# Reading a leucine-and-arginine surface, one mutation at a time

The binder here covers a helical patch of its target, an FkbM family methyltransferase from Chromatiaceae (the sequence may be one domain of it). Two features dominate that patch. One is a greasy run of leucines, L175, L179, L182, L185 and L186, with W171 at one end. The other is a set of arginines, R172, R174, R178 and R183, which bring positive charge. A good partner has to offer nonpolar side chains to the first and, plausibly, negative charge to the second.

Target sequence: MPHRAAPVARPGKLEDRVKILIDCGAYTGDSLPVLIDRHGPFERIICFEANPGLRLLPPPDLRIPVELHQVAVWTAAGEQRLFFGEHAEGSSLLANKTSGNLSPARSALVPTIDFAAWLEQHTGPGDRLTIKMDIEGAEFAVLPRLARHPVRRRIARLWVEWHHNRLHPAWRYRLQRRLLELRYLLAGHPIGNWRRKTMGLAR

The binder is a 76-residue miniprotein. It meets the patch with a long helix and two strands: I23, F25 and V27 on one strand, I70 and Y74 on the other, and I42, L46, L49, A53 and L57 along the helix. Acidic residues such as E39 and D43 sit near the target's arginines.

Starting binder sequence: MRRRRLRIEDALSFDPDTGTVTITFTVTRDDDDDDDDEEREIDRYLARLERRARRLLRRNAGRRIRRVRIRVRYRR

This is the structural model for those sequences.
């Protein structure tokens, strides 16, 4: 006698999509409650944070595990030098960042991933990705590659904290930001501007 | 006399056979110093370009956009 199977899957538009939250530059995970409240629920939560000195402090009532990867979100797998500021949240792969008081004496090699390839390998084609990207200027390398990659079609929502005013020359990065926003708009994935203050996040 | 320090020229096209939107920019600037007036000029320019792009999308509703190409050339 066969066991009682789950009800027959519904045809057509009913989807068994996996909703995934991806927090790039997760810091202590302080954005997770806001992202879950706005766009949840999620079945997977994946955090990337390259600074080994940071500890993830997920919400205490979170009922699913957080997958933490201590790697820098980048365009290629390997190692890159991460430059630390005087404050942990200011760490960057970009030596030309004009904020955070970066120096070679405050740096370490960290592993990197090819973010687009990583998403392709670790998510399914029917998954719906909510991505928050706060990666201290690396967005200007990562977003063009992601835009070209077929995995882009899995993106349901994309939030970016832009760092163009913290890179030299700022006018060129402001232009690049606006062009990336246009590129993603035309591709059907408009970028939301992630601002910690307007999202109700503490310091 | 005041010189214009930043000029942007663009070409926007859509090829319905390939589904490709192409935007080519030529950006002319004589130095990299920042200027607050240029930030507003960039924003106004790109707001106009965004409106043109949205009109292009509406005129081609029912056709698939398969690729978006943006090329930027910087000149002195």
């Amino acid at each position: 006698m066969p066991h009682r199977a789950a009800p027959v899957a519904r045809p057509g538009k009913l989807e068994d999509r996996v909703k995934i939250l991806i927090d790039c530059g997760a810091y202590t995970g302080d954005s997770l409650p806001v992202l879950i409240d706005r766009h949840g629920p999620f079945e997977r939560i994946i955090c990337f944070e390259a600074n080994p000195g940071l500890r993830l402090l997920p919400p205490p009532d979170l009922r699913i595990p957080v997958e933490l990867h201590q790697v820098a979100v980048w365009t290629a797998a390997g190692e890159q030098r991460l430059f630390f500021g005087e404050h942990a949240e200011g760490s960057s792969l970009l030596a030309n960042k004009t904020s955070g008081n970066l120096s070679p004496a405050r740096s370490a090699l960290v592993p990197t991933i090819d973010f687009a390839a990583w998403l392709e390998q670790h998510t399914g084609p029917g998954d719906r990705l909510t991505i928050k990207m706060d990666i201290e200027g690396a967005e200007f390398a990562v977003l063009p590659r992601l835009a070209r990659h077929p995995v882009r079609r899995r993106i349901a929502r994309l939030w970016v904290e832009w760092h163009h005013n913290r890179l030299h020359p700022a006018w060129r990065y402001r232009l690049q930001r606006r062009l990336l926003e246009l590129r993603y708009l035309l591709a059907g994935h408009p970028i939301g501007n992630w601002r910690r203050k307007t999202m109700g996040l503490a310091r | 006399m005041r010189r214009r320090r930043l000029r942007i020229e663009d070409a926007l096209s859509f090829d319905p056979d390939t589904g490709t939107v192409t935007i080519t920019f030529t950006v002319t600037r004589d130095d990299d110093d920042d200027d607050d007036d240029e930030e507003r000029e960039i924003d106004r320019y790109l707001a106009r370009l965004e409106r043109r792009a949205r009109r292009l999308l509406r005129r081609n509703a029912g056709r698939r956009i398969r690729r978006v190409r943006i090329r930027v050339r910087y000149r002195r």

All structures and outcomes below are computed, not measured, and real experiments could disagree with them. Each variant is compared with the parent sequence, meaning the best design at that point, and replaces it only if it is predicted to bind better.

## 1. R to V at position 54

R54 sits on the binder's helix, where its long side chain lies against the target's L185. The mutation puts a short, uncharged valine there.

In terms of predicted binding, is the R54V variant an improvement or a regression over the parent sequence?

Result: A regression, according to the model, so R54 stays. V54 makes no lasting contact with the target. The likely reason is length: valine is too short to replace the nonpolar stretch of arginine that covered L185.

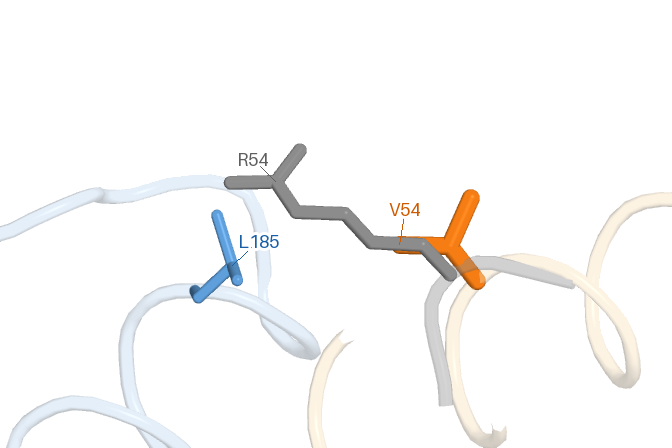
R54V in close-up, with the old side chain in gray, the new one in orange and the target's L185 in blue. In every panel, a dashed line is a polar contact in that particular model; the discussion ignores those that don't recur across predictions.

## 2. D to Y at position 32

D32 is in the acidic loop just before the helix, and it rests against the target's P169. The mutation swaps a small, charged side chain for a large aromatic one.

Does D32Y make this binder stickier to the target?

Result: No, it is predicted to be about equally sticky, and the parent sequence is unchanged. Y32 finds no stable partner on the target, while I42 on the helix picks up contact with W171. The contact at P169 probably contributes little, since losing it costs nothing visible.

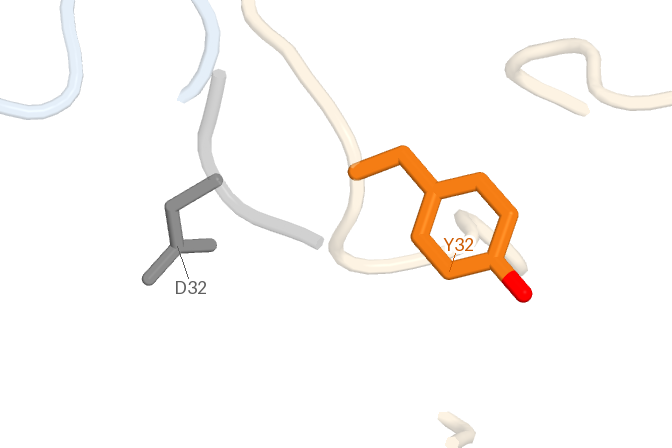
D32Y, with the old binder laid onto the new pose; no target residue is close enough to be drawn.

## 3. E to Y at position 39

E39 is near the start of the helix. It lies against the target's R174 and forms a salt bridge with it. Tyrosine removes the negative charge and adds an aromatic ring.

Is the E39Y variant expected to keep, gain or lose binding to the target?

Result: It is likely to keep it, with no predicted gain to carry forward. Y39 now touches A170, W171 and R174. Broader contact from the ring may make up for the missing salt bridge.

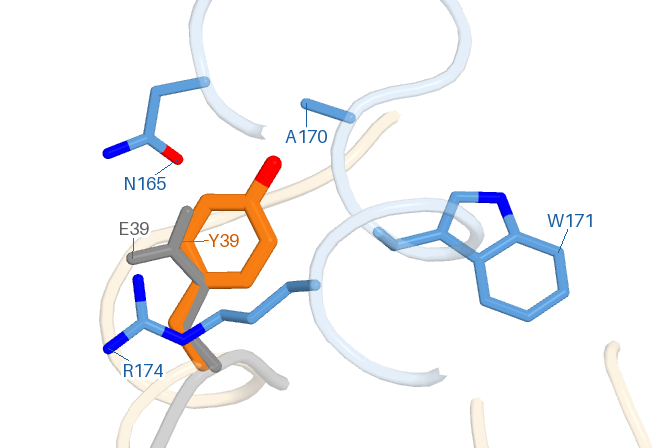
E39Y beside the target's N165, A170, W171 and R174.

## 4. V to L at position 27

V27 is on the binder's first interface strand and packs against the target's W171 and L175. Leucine is also nonpolar, but slightly larger.

What is V27L likely to do to binding?

Result: Likely nothing, by the model's estimate, so V27 remains. L27 has only marginal contact with W171 and L175, and the neighbors reshuffle. L57, V72 and Y74 gain leucine contacts, while L6, I42 and E50 each lose one. These gains and losses may roughly cancel.

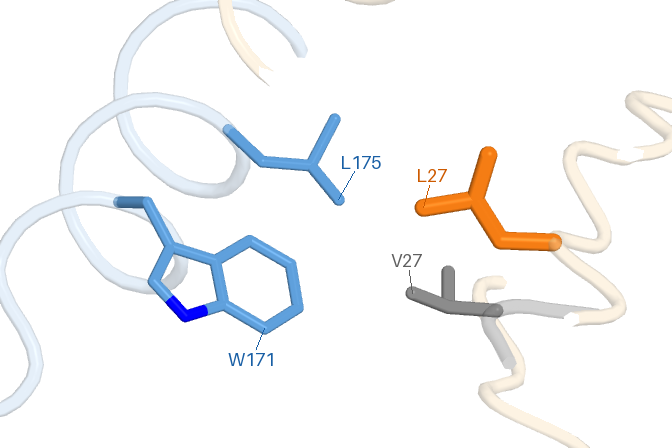
V27L next to the target's W171 and L175.

## 5. D to L at position 32

Position 32 comes up again, with D32 still resting on the target's P169. This time the replacement is leucine, which is nonpolar and has no charge.

Is the D32L variant an improvement or a regression over the parent sequence?

Result: A regression, and a large one in the predictions; D32 is kept. The model does not settle on a reliable placement for this variant, so there are no new contacts to interpret. Loss of charge alone cannot be the explanation, because D32Y loses it too and holds level. The cause remains open.

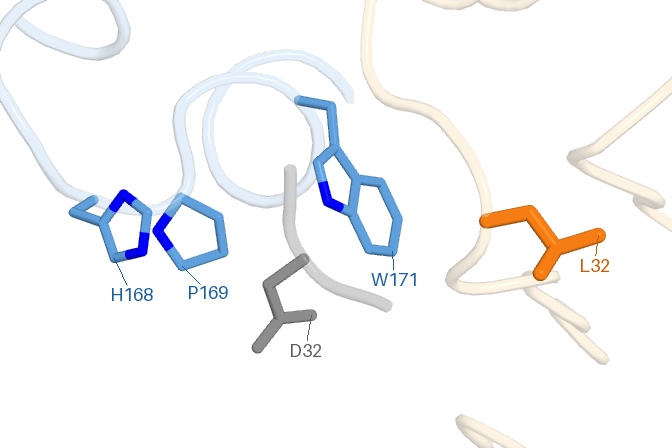
D32L laid onto the earlier design's pose, with the target's H168, P169 and W171.

## 6. E to V at position 39

E39 still has its salt bridge to the target's R174. Valine removes the charge, as tyrosine did, but is much smaller.

Does E39V make the binder stickier?

Result: No, the prediction is about equal stickiness, and E39 stays in the parent sequence. V39 keeps some contact with R174, and I42 gains contact with W171. With two uncharged residues now tolerated here, this salt bridge seems to add little to predicted binding in this parent.

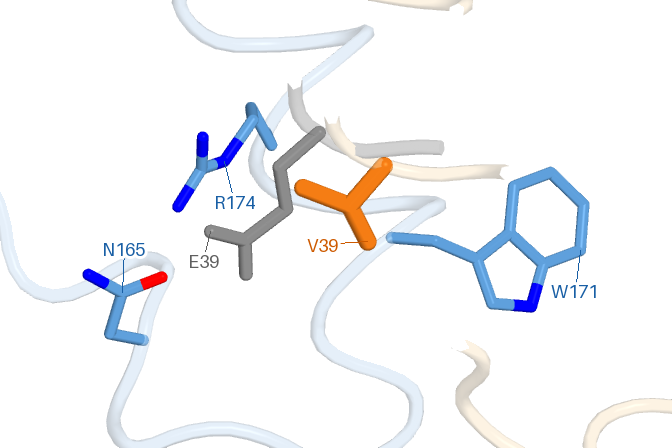
E39V near the target's N165, W171 and R174.

## 7. A to G at position 53

A53 sits on the helix facing the leucines, and its small methyl group touches the target's L186. Glycine removes even that.

Is the A53G variant expected to keep, gain or lose binding?

Result: It is likely to keep it, so the parent sequence does not change. G53 grazes L186 at most. A methyl group is a small thing to lose, which probably explains why the prediction hardly moves.

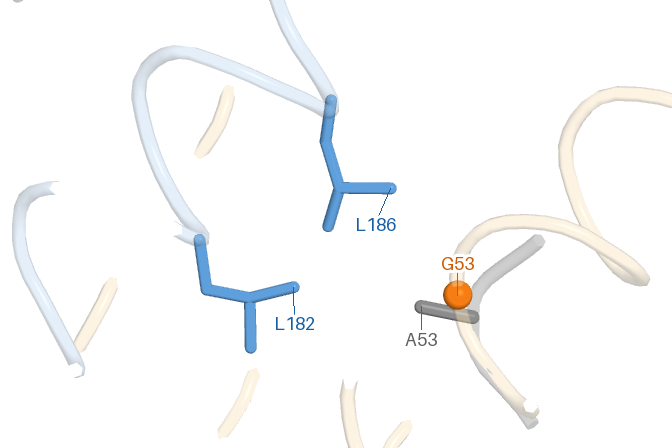
A53G close to the target's L182 and L186.

## 8. V to I at position 27

V27 again, in contact with the target's W171 and L175. Isoleucine keeps the branched, nonpolar character of valine and adds one carbon.

What is V27I likely to do to binding?

Result: Likely nothing, as modelled, and valine is retained. I27 holds on to L175 but gives up W171. Together with V27L, this suggests that the spot accepts nonpolar side chains of slightly different shapes without preferring a larger one.

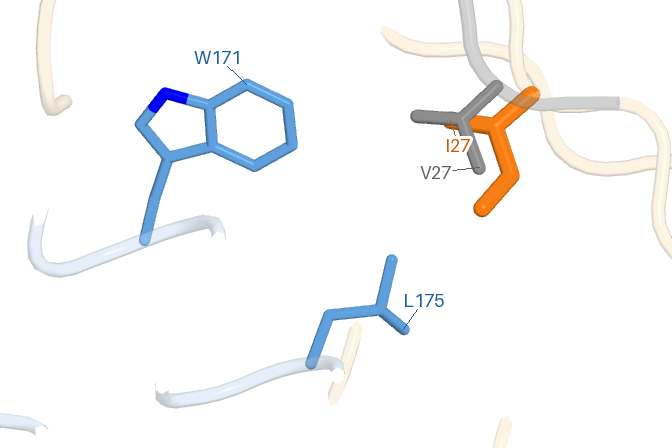
V27I next to the target's W171 and L175.

## 9. I to F at position 23

I23 lies on the same strand as V27 and packs on the target's L182. Phenylalanine is bulkier and aromatic, but still nonpolar.

Is the I23F variant an improvement or a regression over the parent sequence?

Result: Neither; it is predicted to perform on par, and I23 stays. F23 reaches both L182 and L186, as a larger side chain might. Elsewhere, D43 loses its salt bridge with R174, which may offset the extra contact.

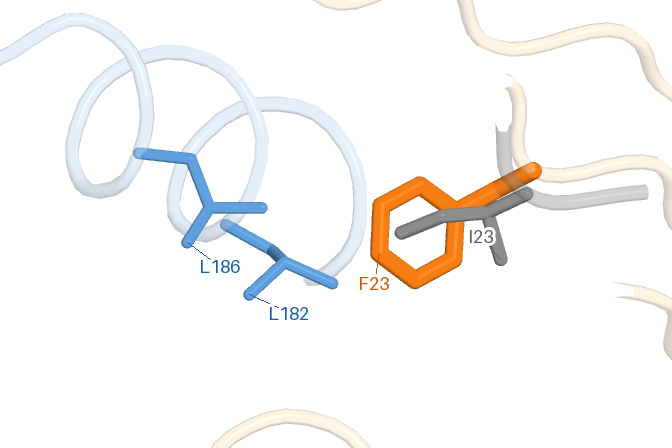
I23F with the target's L182 and L186.

## 10. D to P at position 43

D43 is on the helix and forms salt bridges with two target arginines, R174 and R178. Proline has no charge and often fits poorly within a helix.

Does D43P make this binder stickier to the target?

Result: No, less sticky, the model predicts, so D43 is kept. P43 has no stable contact. E50 picks up a salt bridge with R178, but L6, V27 and E39 all lose contacts. Losing the negative charge between two arginines is a likely factor, though strain in the helix could contribute as well.

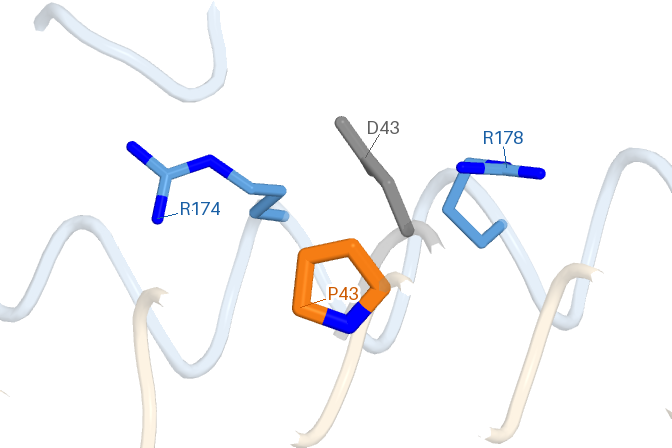
D43P beside the target's R174 and R178.

## 11. G to Q at position 62

G62 is in the loop between the helix and the last strand, and it has no lasting contact with the target. Glutamine brings a longer, polar side chain.

Is the G62Q variant expected to keep, gain or lose binding?

Result: It is likely to gain binding, by a large predicted margin, and Q62 enters the parent sequence. Yet Q62 itself shows no stable contact here. F25 gains L175, I42 gains W171 and D43 gains R174, while L6, V27 and E39 lose contacts. These shifts do not explain so large a gain. A less flexible loop is one possibility, since glycine is the most flexible residue.

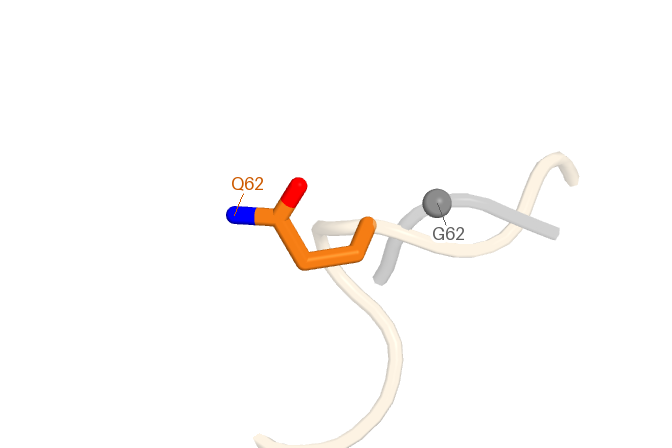
G62Q in its loop; no target residue is close enough to be drawn.

## 12. D to R at position 32

In the new parent sequence, D32 does more than before. It touches the target's P169, forms a salt bridge with R172, and makes a hydrogen bond to W171 through its own backbone. Arginine reverses the charge.

What is D32R likely to do to binding?

Result: Likely nothing, in the model's view, and D32 stays. R32 has no steady contact, and D43 no longer packs on R174. That the score-keeping contacts of D32 can vanish at no predicted cost suggests that they matter little.

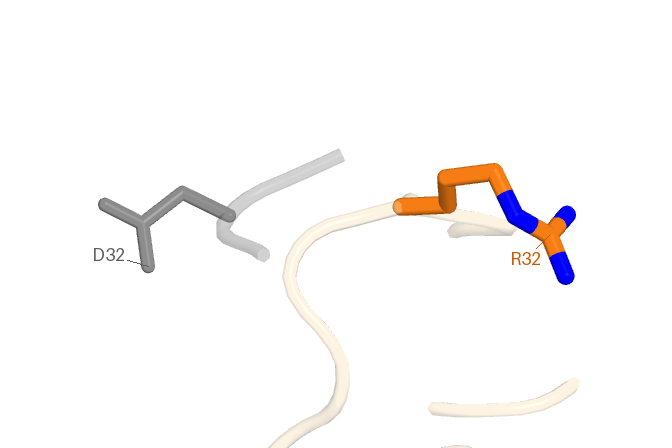
D32R, with the old binder laid onto the new pose; no target residue is close enough to be drawn.

## 13. R to D at position 54

R54 still covers the target's L185. Aspartate is short, like valine, but carries a negative charge.

Is the R54D variant an improvement or a regression over the parent sequence?

Result: A regression, with a large predicted loss, so R54 is kept. The model gives no dependable placement, so the contacts cannot say why. A short, charged side chain is a poor substitute for a long one beside leucine, which fits the weaker prediction for R54V too.

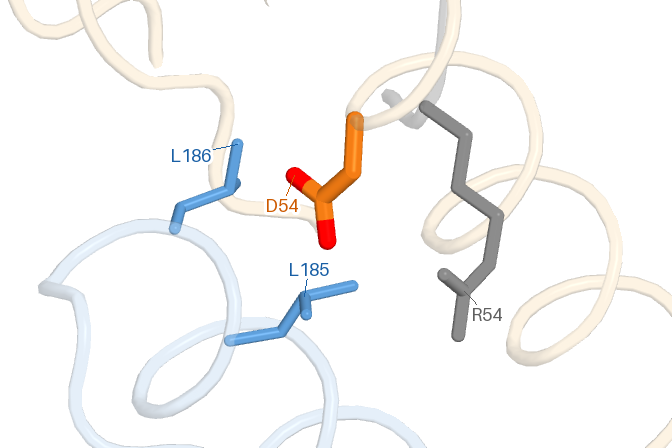
R54D laid onto the earlier design's pose, with the target's L185 and L186.

## 14. A to E at position 53

A53 touches the target's L186 from the helix. Glutamate is much larger and negatively charged.

Does A53E make the binder stickier?

Result: No, far less sticky by prediction, and A53 remains. E53 has no lasting contact, and the whole binder is placed differently on the target. Bulk and charge facing a leucine probably disrupt the fit, whereas the smaller glycine did not.

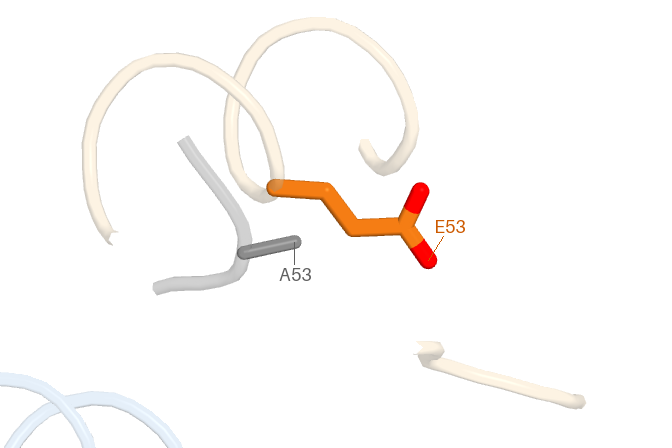
A53E, with the old binder laid onto the new pose; no target residue is close enough to be drawn.

## 15. E to D at position 39

In the current parent sequence, E39 makes only slight contact with the target's A170 and W171. Aspartate keeps the negative charge on a side chain one carbon shorter.

Is the E39D variant expected to keep, gain or lose binding?

Result: It is likely to gain binding, a clear predicted step up, and D39 joins Q62 in the parent sequence. D39 forms a salt bridge with R174, and D31 forms one with R172, while D43 loses its packing on R174. Better pairing of opposite charges is a reasonable explanation, though an unproven one.

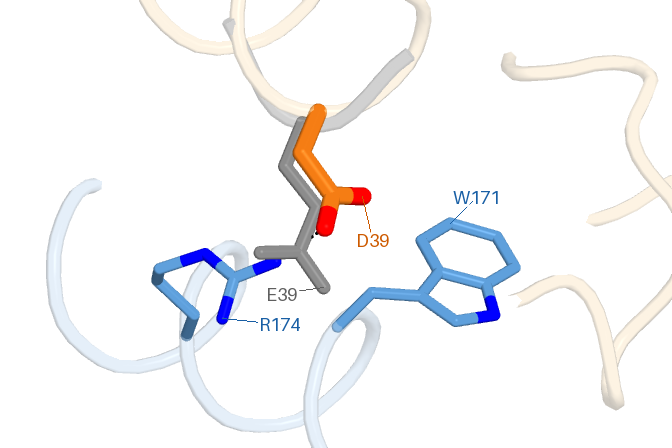
E39D, with the old binder laid onto the new pose, near the target's W171 and R174.

## 16. Q to R at position 62

Q62 now has contacts of its own. Its side chain hydrogen-bonds to the backbone of the target's L186, and it packs on G188. Arginine is longer and positively charged.

What is Q62R likely to do to binding?

Result: Likely nothing, according to the prediction, so Q62 stays. R62 keeps the contact with G188 but loses the hydrogen bond. That bond therefore seems not to be essential.

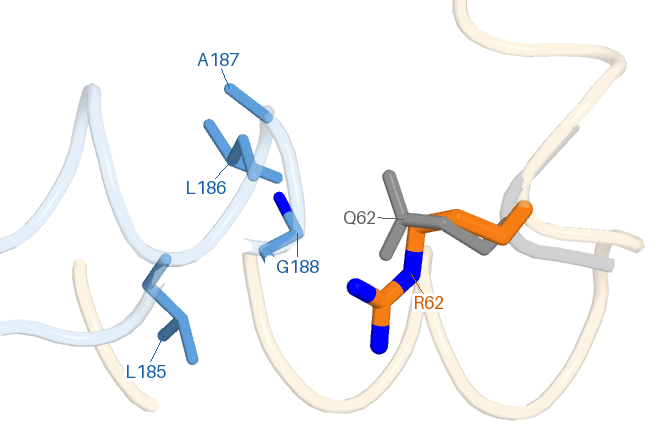
Q62R around the target's L185, L186, A187 and G188.

## The final design

The best design overall is the starting binder with two mutations, G62Q and E39D. It is predicted to bind far better than the start, and its modelled interface is confident.

Final binder sequence: MRRRRLRIEDALSFDPDTGTVTITFTVTRDDDDDDDDEDREIDRYLARLERRARRLLRRNAQRRIRRVRIRVRYRR

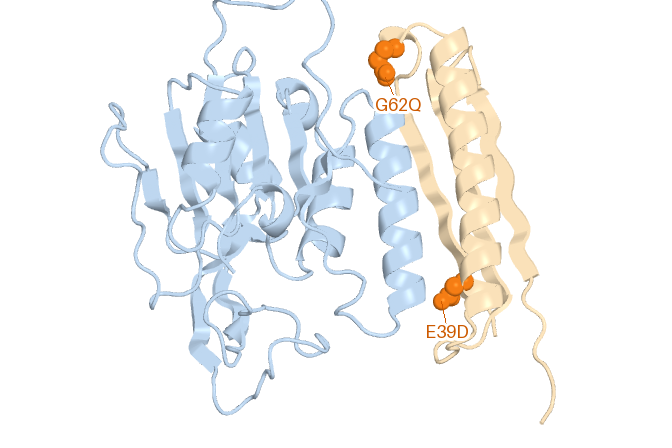
The whole final complex, with the target in pale blue, the binder in pale orange, and the side chains that differ from the start, D39 and Q62, as orange spheres.

## What this target wants from a binder

The predictions favor a nonpolar core along the target's leucines. In the final model, F25, L46, L49, L57 and I70 fill that role, and Y74 covers W171, though none of these was mutated. Positions 23 and 27 should stay nonpolar, but the exact shape matters little.

At position 53, the predictions favor something small: alanine and glycine do equally well, and glutamate does badly. At position 54 they favor a long side chain that covers L185, as both short replacements lose ground.

Near the arginines, negative charge looks useful but not always necessary. D43 is worth keeping, though proline was its only replacement. At position 39, aspartate is favored in the Q62 background. Tyrosine and valine merely matched glutamate in the original one, and aspartate was not tried there.

Position 62 favors glutamine or arginine over glycine, for reasons the contacts leave unclear. Position 32 tolerates aspartate, tyrosine or arginine, but leucine is best avoided. Acidic side chains facing the leucines, as at 53 and 54, are also best avoided.